# Changing a minibinder against Rhodobacterales acetolactate synthase

The target is acetolactate synthase from Rhodobacterales, possibly just one domain of it.

Target sequence: MIYKTLAPITLALVATAATAQEVIVPSGIDVQLYDVILEPATQTARFRFHAPDIGGENGVSFAQAVPDIQYLCDEIVVPGLAENGWMGGDVVISLSANKVAFGVAHPETIQYFQPFSIQAGACMWEDF

Starting binder: NPPPFSREEARERYRLVREEMRRSMRAFLERLRAATRSGEISREEAREAYEEQRMRMMELQSEVFIELGL

A model of the two together, with the target as the first chain:
């Protein structure tokens, strides 16, 4: 049972580390990464998170989600991009109450979007 | 359904919106500074008002980003 795959088992260990990812965000809502879109031509990376408890009368508002979004950039996005050699560029983080397809309008679904720039491996929140 | 903006048009509209938000926030800050100098509000009240407006503008930015399909 040779080297057959066991040298690549380091890849399997990396995969289990990825599945051990617990996203404990400051607000305490459930957040799950469900889509990553890399656009090399524009140096843009999109990290799309499902967060069923945002919005609505009893849900987390945009203002309340601000710390969560920053946390996701710092703790999930930066490490993931570093593994892919991204030293800078733009990041877009979205929270969506339902999983939705990219590039199609979903007016029925509450979503929050926040762009960041990655500078020296750090998430820089882009105000206007 | 109104037609979607092209991607290039959407990026340009977003850029223009952000420029206007920056102008609006600078003008708002100047009004808060004048109100602080006159004693109409405290420095703390001005700080809170500015942060509140900044957050509203950021939420609007998110809505515009979505509306433009970016």
């Amino acid at each position: 049972m040779i080297y057959k795959t066991l040298a690549p088992i380091t890849l399997a260990l990396v995969a289990t580390a990825a599945t051990a990812q617990e996203v404990i965000v400051p607000s305490g809502i459930d957040v799950q990464l469900y889509d990553v879109i890399l656009e090399p031509a524009t140096q843009t990376a999109r990290f799309r998170f499902h967060a069923p408890d945002i919005g609505g009368e009893n849900g987390v508002s945009f203002a309340q989600a601000v710390p969560d979004i920053q946390y996701l950039c710092d703790e999930i996005v930066v490490p993931g991009l570093a593994e892919n050699g991204w030293m800078g560029g733009d990041v877009v983080i979205s929270l969506s109450a339902n999983k939705v397809a990219f590039g199609v309008a979903h007016p029925e679904t509450i979503q929050y979007f926040q762009p960041f720039s990655i500078q020296a491996g750090a998430c820089m929140w882009e105000d206007f | 359904n109104p037609p979607p903006f092209s991607r290039e048009e959407a990026r340009e509209r977003y850029r223009l919106v952000r420029e206007e938000m920056r102008r609006s926030m600078r003008a708002f800050l100047e009004r808060l500074r004048a109100a602080t100098r006159s004693g109409e509000i405290s420095r703390e009240e001005a700080r809170e008002a500015y942060e509140e407006q900044r957050m509203r503008m950021m939420e609007l930015q998110s809505e515009v980003f979505i509306e433009l399909g970016l």

Every structure here, and every gain, loss or tie, is a computational estimate rather than a measurement.

## Around the target's C-terminal tail

The first change is Met21Ile, in helix 1, where the methionine rests against the target's last residue, Phe128. When you put Met21Ile into the binder, predicted affinity for the target rises. Isoleucine keeps the same contact, so the gain may come from a stiffer hydrophobic side chain having less freedom to lose on binding. This variant becomes the baseline.

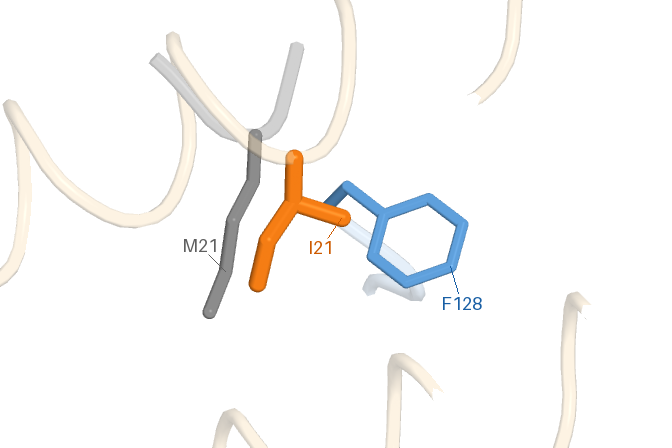
Met21Ile beside target Phe128, with the old side chain gray, the new one orange and target residues blue. These views use one predicted model apiece and draw its polar contacts as dashes; only those that persist from model to model count as bonds in the text.

Next is Gln61Met + Phe65Ile in helix 2. Gln61 hydrogen-bonds to the backbone of target Asp127, and Phe65 lies against target Val92, Phe113 and Pro115. The model suggests that this pair leaves the binder binding more tightly. Met61 just grazes target Pro115 and Trp125, while Ile65 keeps Phe113 and Pro115. The binder's Met55 and Ser62 gain packing with target Phe62 and Phe113 respectively, as its Arg18 and Arg54 lose Phe128. Helix 2 may be seating better, though neither change can take the credit alone. Both carry forward.

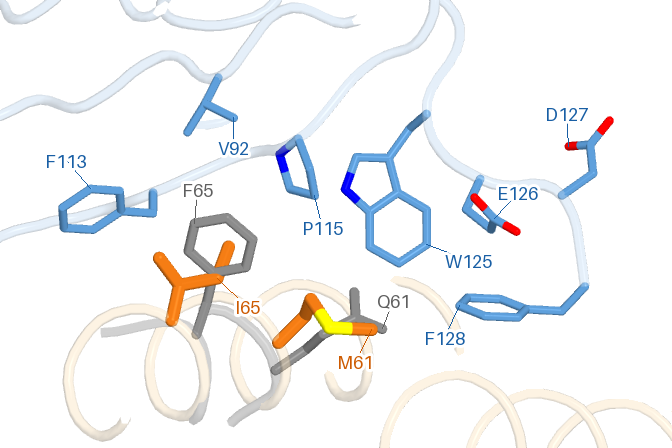
Gln61Met + Phe65Ile near target Phe113, Pro115, Trp125 and Asp127.

In Arg18Met + Glu59Leu, the outgoing arginine forms a salt bridge with target Glu126, and the glutamate leans on target Phe62. For this pair, computed binding is much lower. The model finds no reliable placement for the binder, so there are no new contacts to read. Losing the salt bridge is a plausible cause, but Leu59 could contribute. The baseline stays.

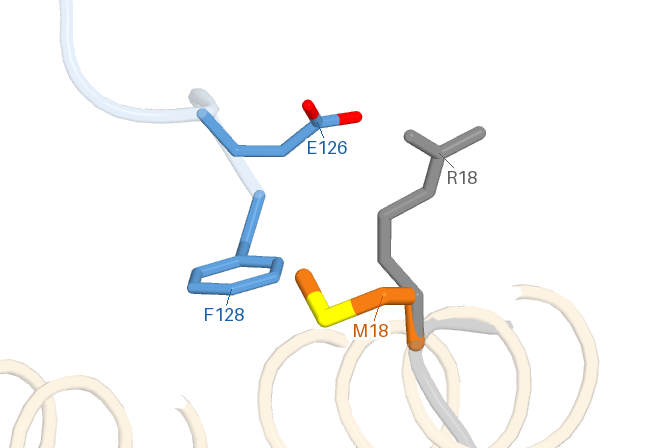
Arg18Met, laid onto the baseline pose, near target Glu126 and Phe128.

Arg54His + Leu70Ile alters two light contacts: Arg54 in helix 2 brushes target Trp125, Glu126 and Asp127, and the terminal Leu70 skims target Arg46, Phe102 and Phe113. In this variant, predicted recognition of the target is far poorer than in the baseline. The binder's position becomes uncertain, which such faint contacts hardly explain, although histidine does give up most of the positive charge beside an acidic tail. Neither change is kept.

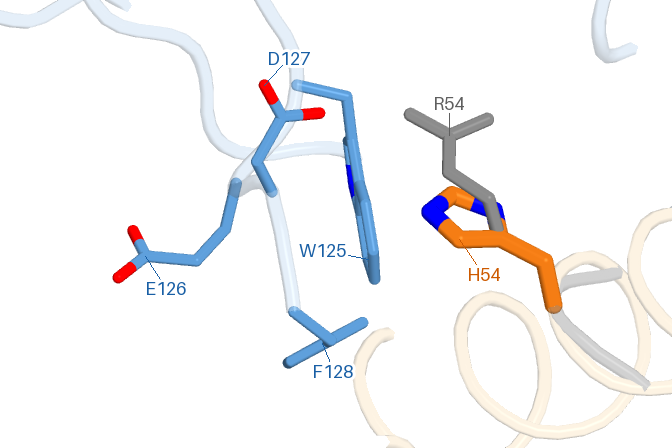
Arg54His, overlaid on the baseline pose, beside target Trp125 through Phe128.

Arg18Met + Arg22Lys replaces two helix 1 arginines that form salt bridges with target Glu126, Arg22 also lying against Phe128. With this pair, the modelled association seems to deteriorate sharply, and no dependable pose emerges. Both variants containing Met18 fare badly, which suggests that Arg18 matters, although it is never changed alone. The baseline is unchanged.

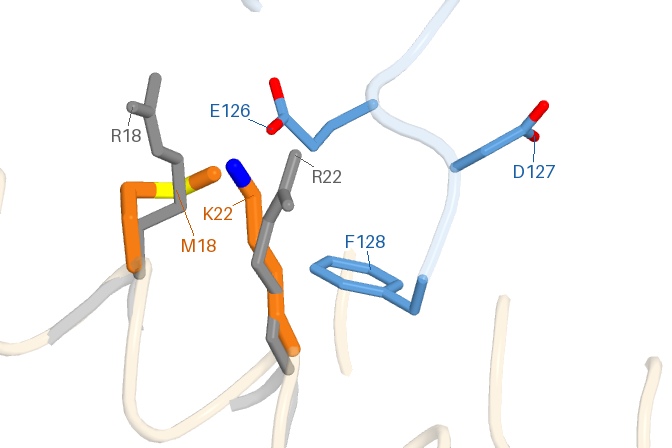
Arg18Met + Arg22Lys, superposed on the baseline pose, near target Glu126, Asp127 and Phe128.

## Along helix 2

Arg22Val + Glu59Tyr + Ile66Trp spans both helices. Arg22 engages target Glu126 and Phe128, Glu59 touches target Phe62, and Ile66 sits against target Gln111 and Phe113. When you put these three into the binder, predicted affinity rises a great deal.

Val22 loses the salt bridge but still touches both partners, and Tyr59 stays against Phe62. Trp66 reaches further than isoleucine, covering target Pro107, Thr109, Ile110, Gln111 and Phe113 and hydrogen-bonding to the backbone of His106 and Thr109. A broad ring with an NH donor plausibly suits a loop that offers both nonpolar surface and exposed backbone, but this variant alone cannot assign the credit. All three changes enter the baseline.

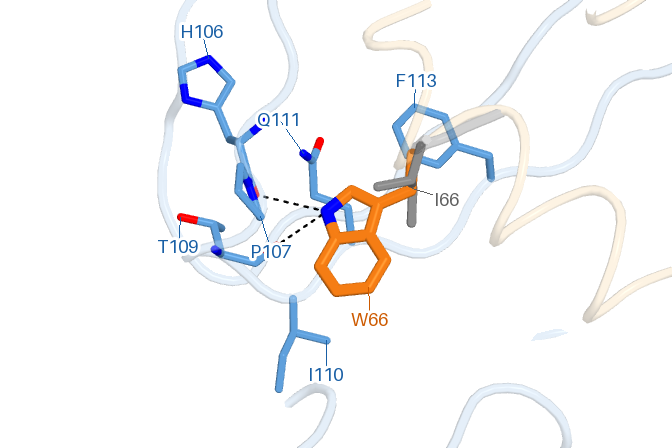
Ile66Trp among target His106, Pro107, Thr109, Ile110, Gln111 and Phe113.

Now take Met55Ile + Met61Lys + Leu70Trp. Met55 contacts target Phe62, Ala63 and Val66, Met61 lies against target Pro115 and Trp125, and the backbone of Leu70 hydrogen-bonds to target Arg46. This combination is predicted to leave the binder binding far less tightly.

Ile55 reaches only Ala63. Lys61 keeps Pro115 and trades Trp125 for Phe128 and hydrogen bonds to Gln114 and the Asp127 backbone. Trp70 keeps the Arg46 bond and adds target Val92. Elsewhere, the binder's N-terminus gains contacts, but its Met58 loses target Val66 and its Trp66 loses the Thr109 bond. My reading is that the new contacts do not repay the lost hydrophobic fit. All three are dropped.

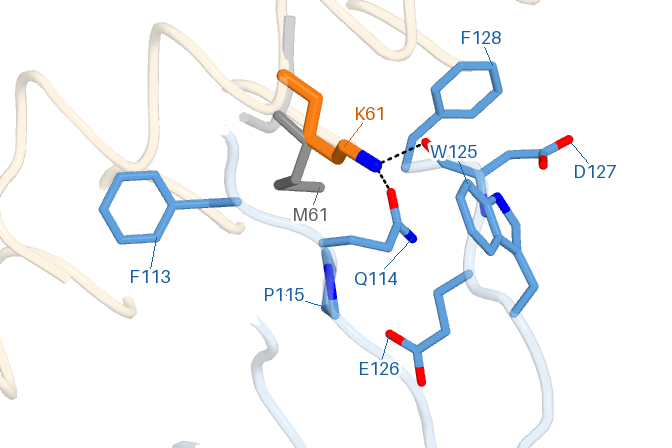
Met61Lys near target Gln114, Pro115, Trp125, Asp127 and Phe128.

Tyr59Glu restores the original residue where the tyrosine meets target Phe62. For Tyr59Glu, computed binding is about steady. Glutamate touches Phe62 too, so the aromatic ring appears to add little, and it is unlikely to explain the triple change's gain. The baseline keeps Tyr59.

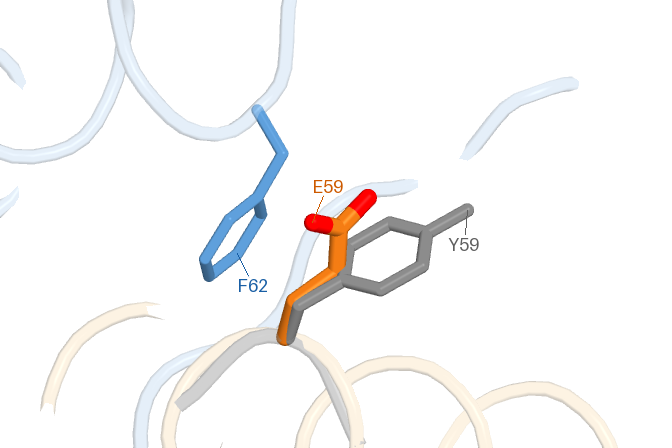
Tyr59Glu next to target Phe62.

## The target's Gly103 to Pro115 stretch and its tail

Met25Ser + Gly69Asp changes a helix 1 methionine that rests on target Phe128 and a loop glycine that only skirts target Gly103, Val104 and Ala105. In this variant, predicted recognition is much poorer than in the baseline, and the model cannot settle on a pose. Serine may leave Phe128 poorly covered, or aspartate may crowd a spot suited to glycine. Both are discarded.

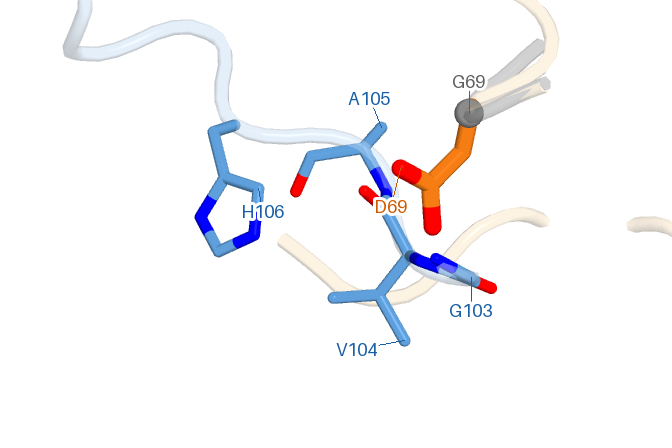
Gly69Asp, laid onto the baseline pose, beside target Gly103 through His106.

Val22Arg + Trp66Thr replaces the valine touching target Glu126 and Phe128 and the tryptophan spread over the target's His106 to Phe113 segment. With these changes, the modelled association seems to deteriorate greatly. Arg22 touches the same partners as valine, but Thr66 makes only glancing contact with Ala105, Gln111 and Phe113, without tryptophan's hydrogen bonds. The binder's Leu70 also loses its bond to target Arg46, while its Gly69 gains one to Gly103. Threonine looks too small for the site, and the baseline stands.

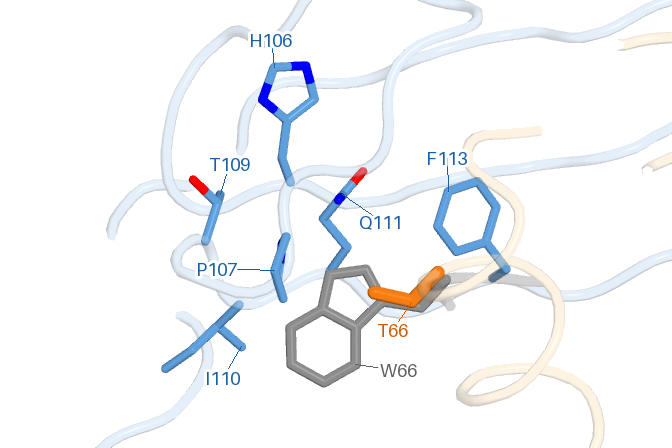
Trp66Thr facing target Pro107, Thr109, Gln111 and Phe113.

Tyr59Glu + Trp66Gly changes the residue beside target Phe62 together with that same loop-binding tryptophan. When you put this pair into the binder, predicted affinity falls steeply, and no trustworthy complex forms. Since Tyr59Glu is neutral alone, Gly66 is the likely cause: it removes the whole side chain and can also weaken a helix. The baseline retains Trp66.

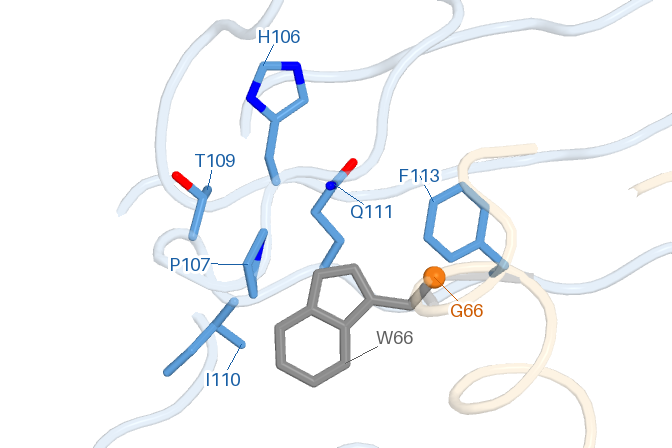
Trp66Gly, overlaid on the baseline pose, near target Pro107, Thr109, Gln111 and Phe113.

Val22Arg by itself swaps the valine against target Glu126 and Phe128 for the starting residue. By the model's estimate, it leaves the binder binding about as tightly. Arg22 regains its Glu126 salt bridge and keeps Phe128. Elsewhere, the binder's Arg18 pairs with target Asp90 and its Gly69 bonds to target Gly103, while its Arg7 loses target Glu39.

Val22 stays in the baseline. This tie points to Thr66 as the problem in Val22Arg + Trp66Thr. With the reversions at 22 and 59 each neutral, Trp66 also becomes the likeliest source of the earlier large gain.

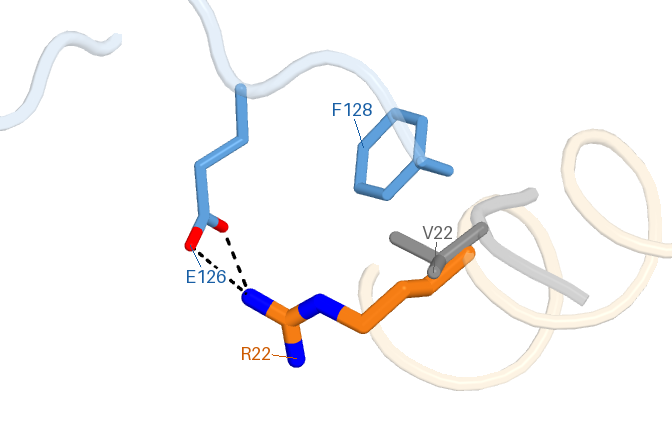
Val22Arg beside target Glu126 and Phe128.

Met25Lys + Ile65Val alters the methionine against target Phe128 and the isoleucine against target Phe113 and Pro115. For this pair, computed binding is far lower, with no reliable docking. Lysine brings charge to a hydrophobic contact, and valine shortens another. Both replacements of Met25 are more polar and both accompany large losses, though neither is tested alone. The pair is not kept.

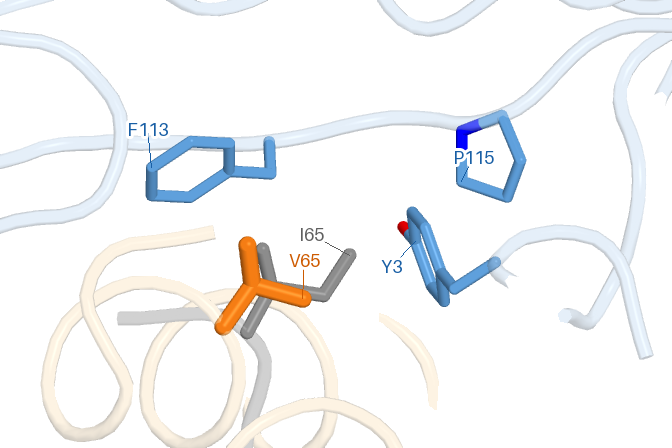
Ile65Val near target Tyr3, Phe113 and Pro115.

## The start of helix 1 and the interface edges

Arg11His changes a helix 1 arginine that forms a salt bridge with target Glu39 while sitting near the like-charged target Arg46. In the Arg11His variant, predicted recognition is far poorer than in the baseline, and the binder has no well-defined position. Histidine is shorter and mostly neutral, so it probably cannot sustain the salt bridge, and any relief from Arg46 repulsion seems insufficient. Arg11 stays.

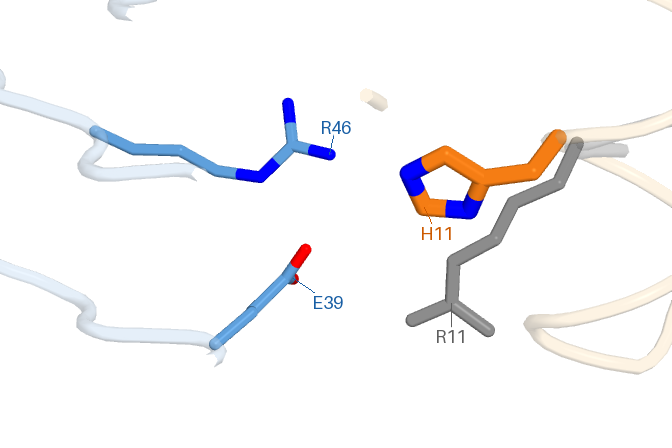
Arg11His, superposed on the baseline pose, near target Glu39 and Arg46.

In Leu29Val + Arg54Trp + Leu70Met, the outgoing Leu29 in helix 1 just reaches target Phe128, Arg54 brushes target Trp125, Glu126 and Phe128, and the Leu70 backbone bonds to target Arg46. With these three, the modelled association seems to deteriorate badly, leaving no credible pose. The contacts offer little explanation, especially as methionine could make the same backbone bond. Lost charge at 54, or poorer helix packing with Val29, could be involved. None carries forward.

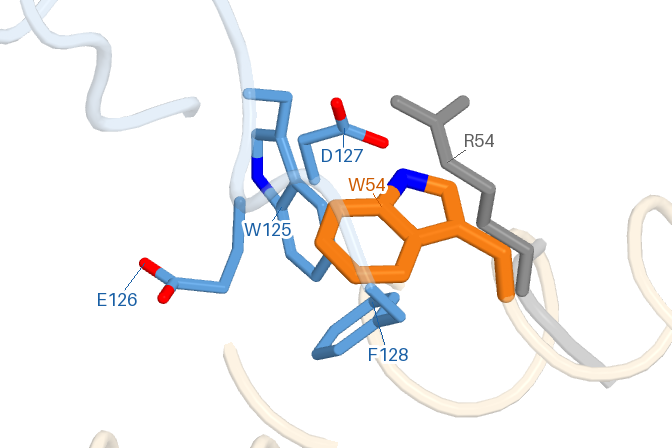
Arg54Trp, laid onto the baseline pose, beside target Trp125 through Phe128.

Arg7Asp + Leu29Val + Tyr50Phe touches both ends of the site. Arg7 forms a salt bridge with target Glu39, near Arg46, and leans on Phe102. Leu29 grazes target Phe128, and Tyr50 in helix 2 rests against it. When you put this set into the binder, predicted affinity falls sharply, and the placement is unreliable. Aspartate could repel Glu39, though the other changes may share the blame. The baseline is unchanged.

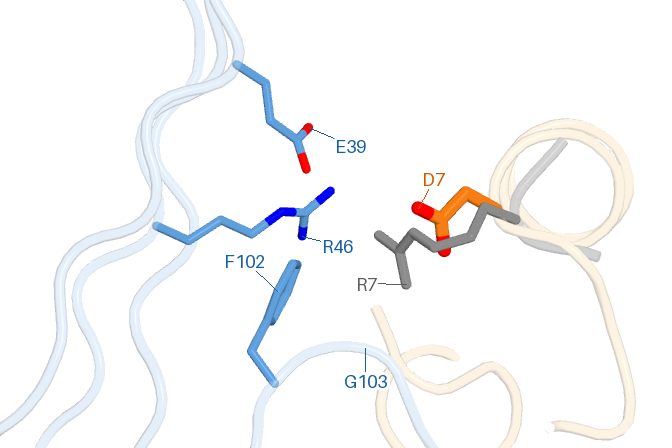
Arg7Asp, overlaid on the baseline pose, near target Glu39, Arg46 and Phe102.

Arg7Tyr + Leu29Met + Gly69Ala revisits the arginine paired with target Glu39, the leucine at the edge of target Phe128, and the glycine beside target Gly103 to Ala105. This trio is expected to leave the binder binding much less tightly, again without a convincing pose. Tyrosine cannot supply arginine's charge, and alanine may restrict the terminal loop, but the effects cannot be separated. These changes are dropped.

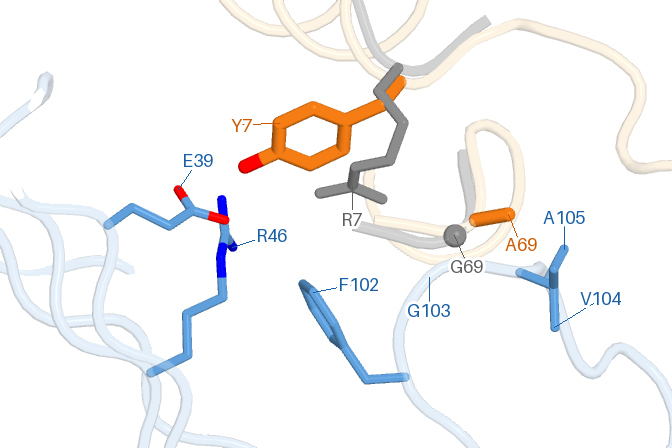
Arg7Tyr + Gly69Ala, superposed on the baseline pose, near target Glu39, Arg46 and Phe102 through Ala105.

## What this target wants from a binder

The best design is the start plus Met21Ile + Arg22Val + Glu59Tyr + Gln61Met + Phe65Ile + Ile66Trp. Its interface is modelled confidently, and it is predicted to bind far better than the start.

Final binder: NPPPFSREEARERYRLVREEIVRSMRAFLERLRAATRSGEISREEAREAYEEQRMRMMYLMSEVIWELGL

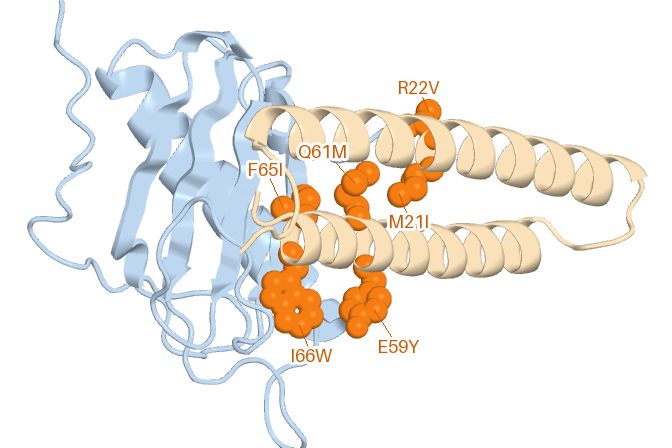
The final complex, with the target pale blue, the binder pale orange and side chains that differ from the start as orange spheres.

The predictions favor tryptophan at binder position 66, covering the target's Pro107 to Phe113 segment and bonding to loop backbone. They also favor a largely hydrophobic helix 2 face: Met55 and Met58 against target Phe62 and Val66, Met61 against Pro115 and Trp125, and Ile65 against Phe113 and Pro115. Between them, the binder's Ser62 bonds to the Phe113 backbone, though it is never varied. On helix 1, isoleucine beats methionine at 21, and nonpolar Met25 appears to suit target Phe128.

At the edges, the predictions favor arginines facing target acids: Arg11 with Glu39 most clearly, and, on evidence from combined changes only, Arg7 with Glu39 and Arg18 with Glu126. There is latitude at 22 (valine or arginine) and 59 (tyrosine or glutamate).

The computed results argue against small residues at 66, removing those edge arginines and, more tentatively, polar replacements at 25 or 61. Treat binder positions 29, 54, 69 and 70 cautiously too: their contacts are modest, yet every combination that alters them is predicted to bind far worse.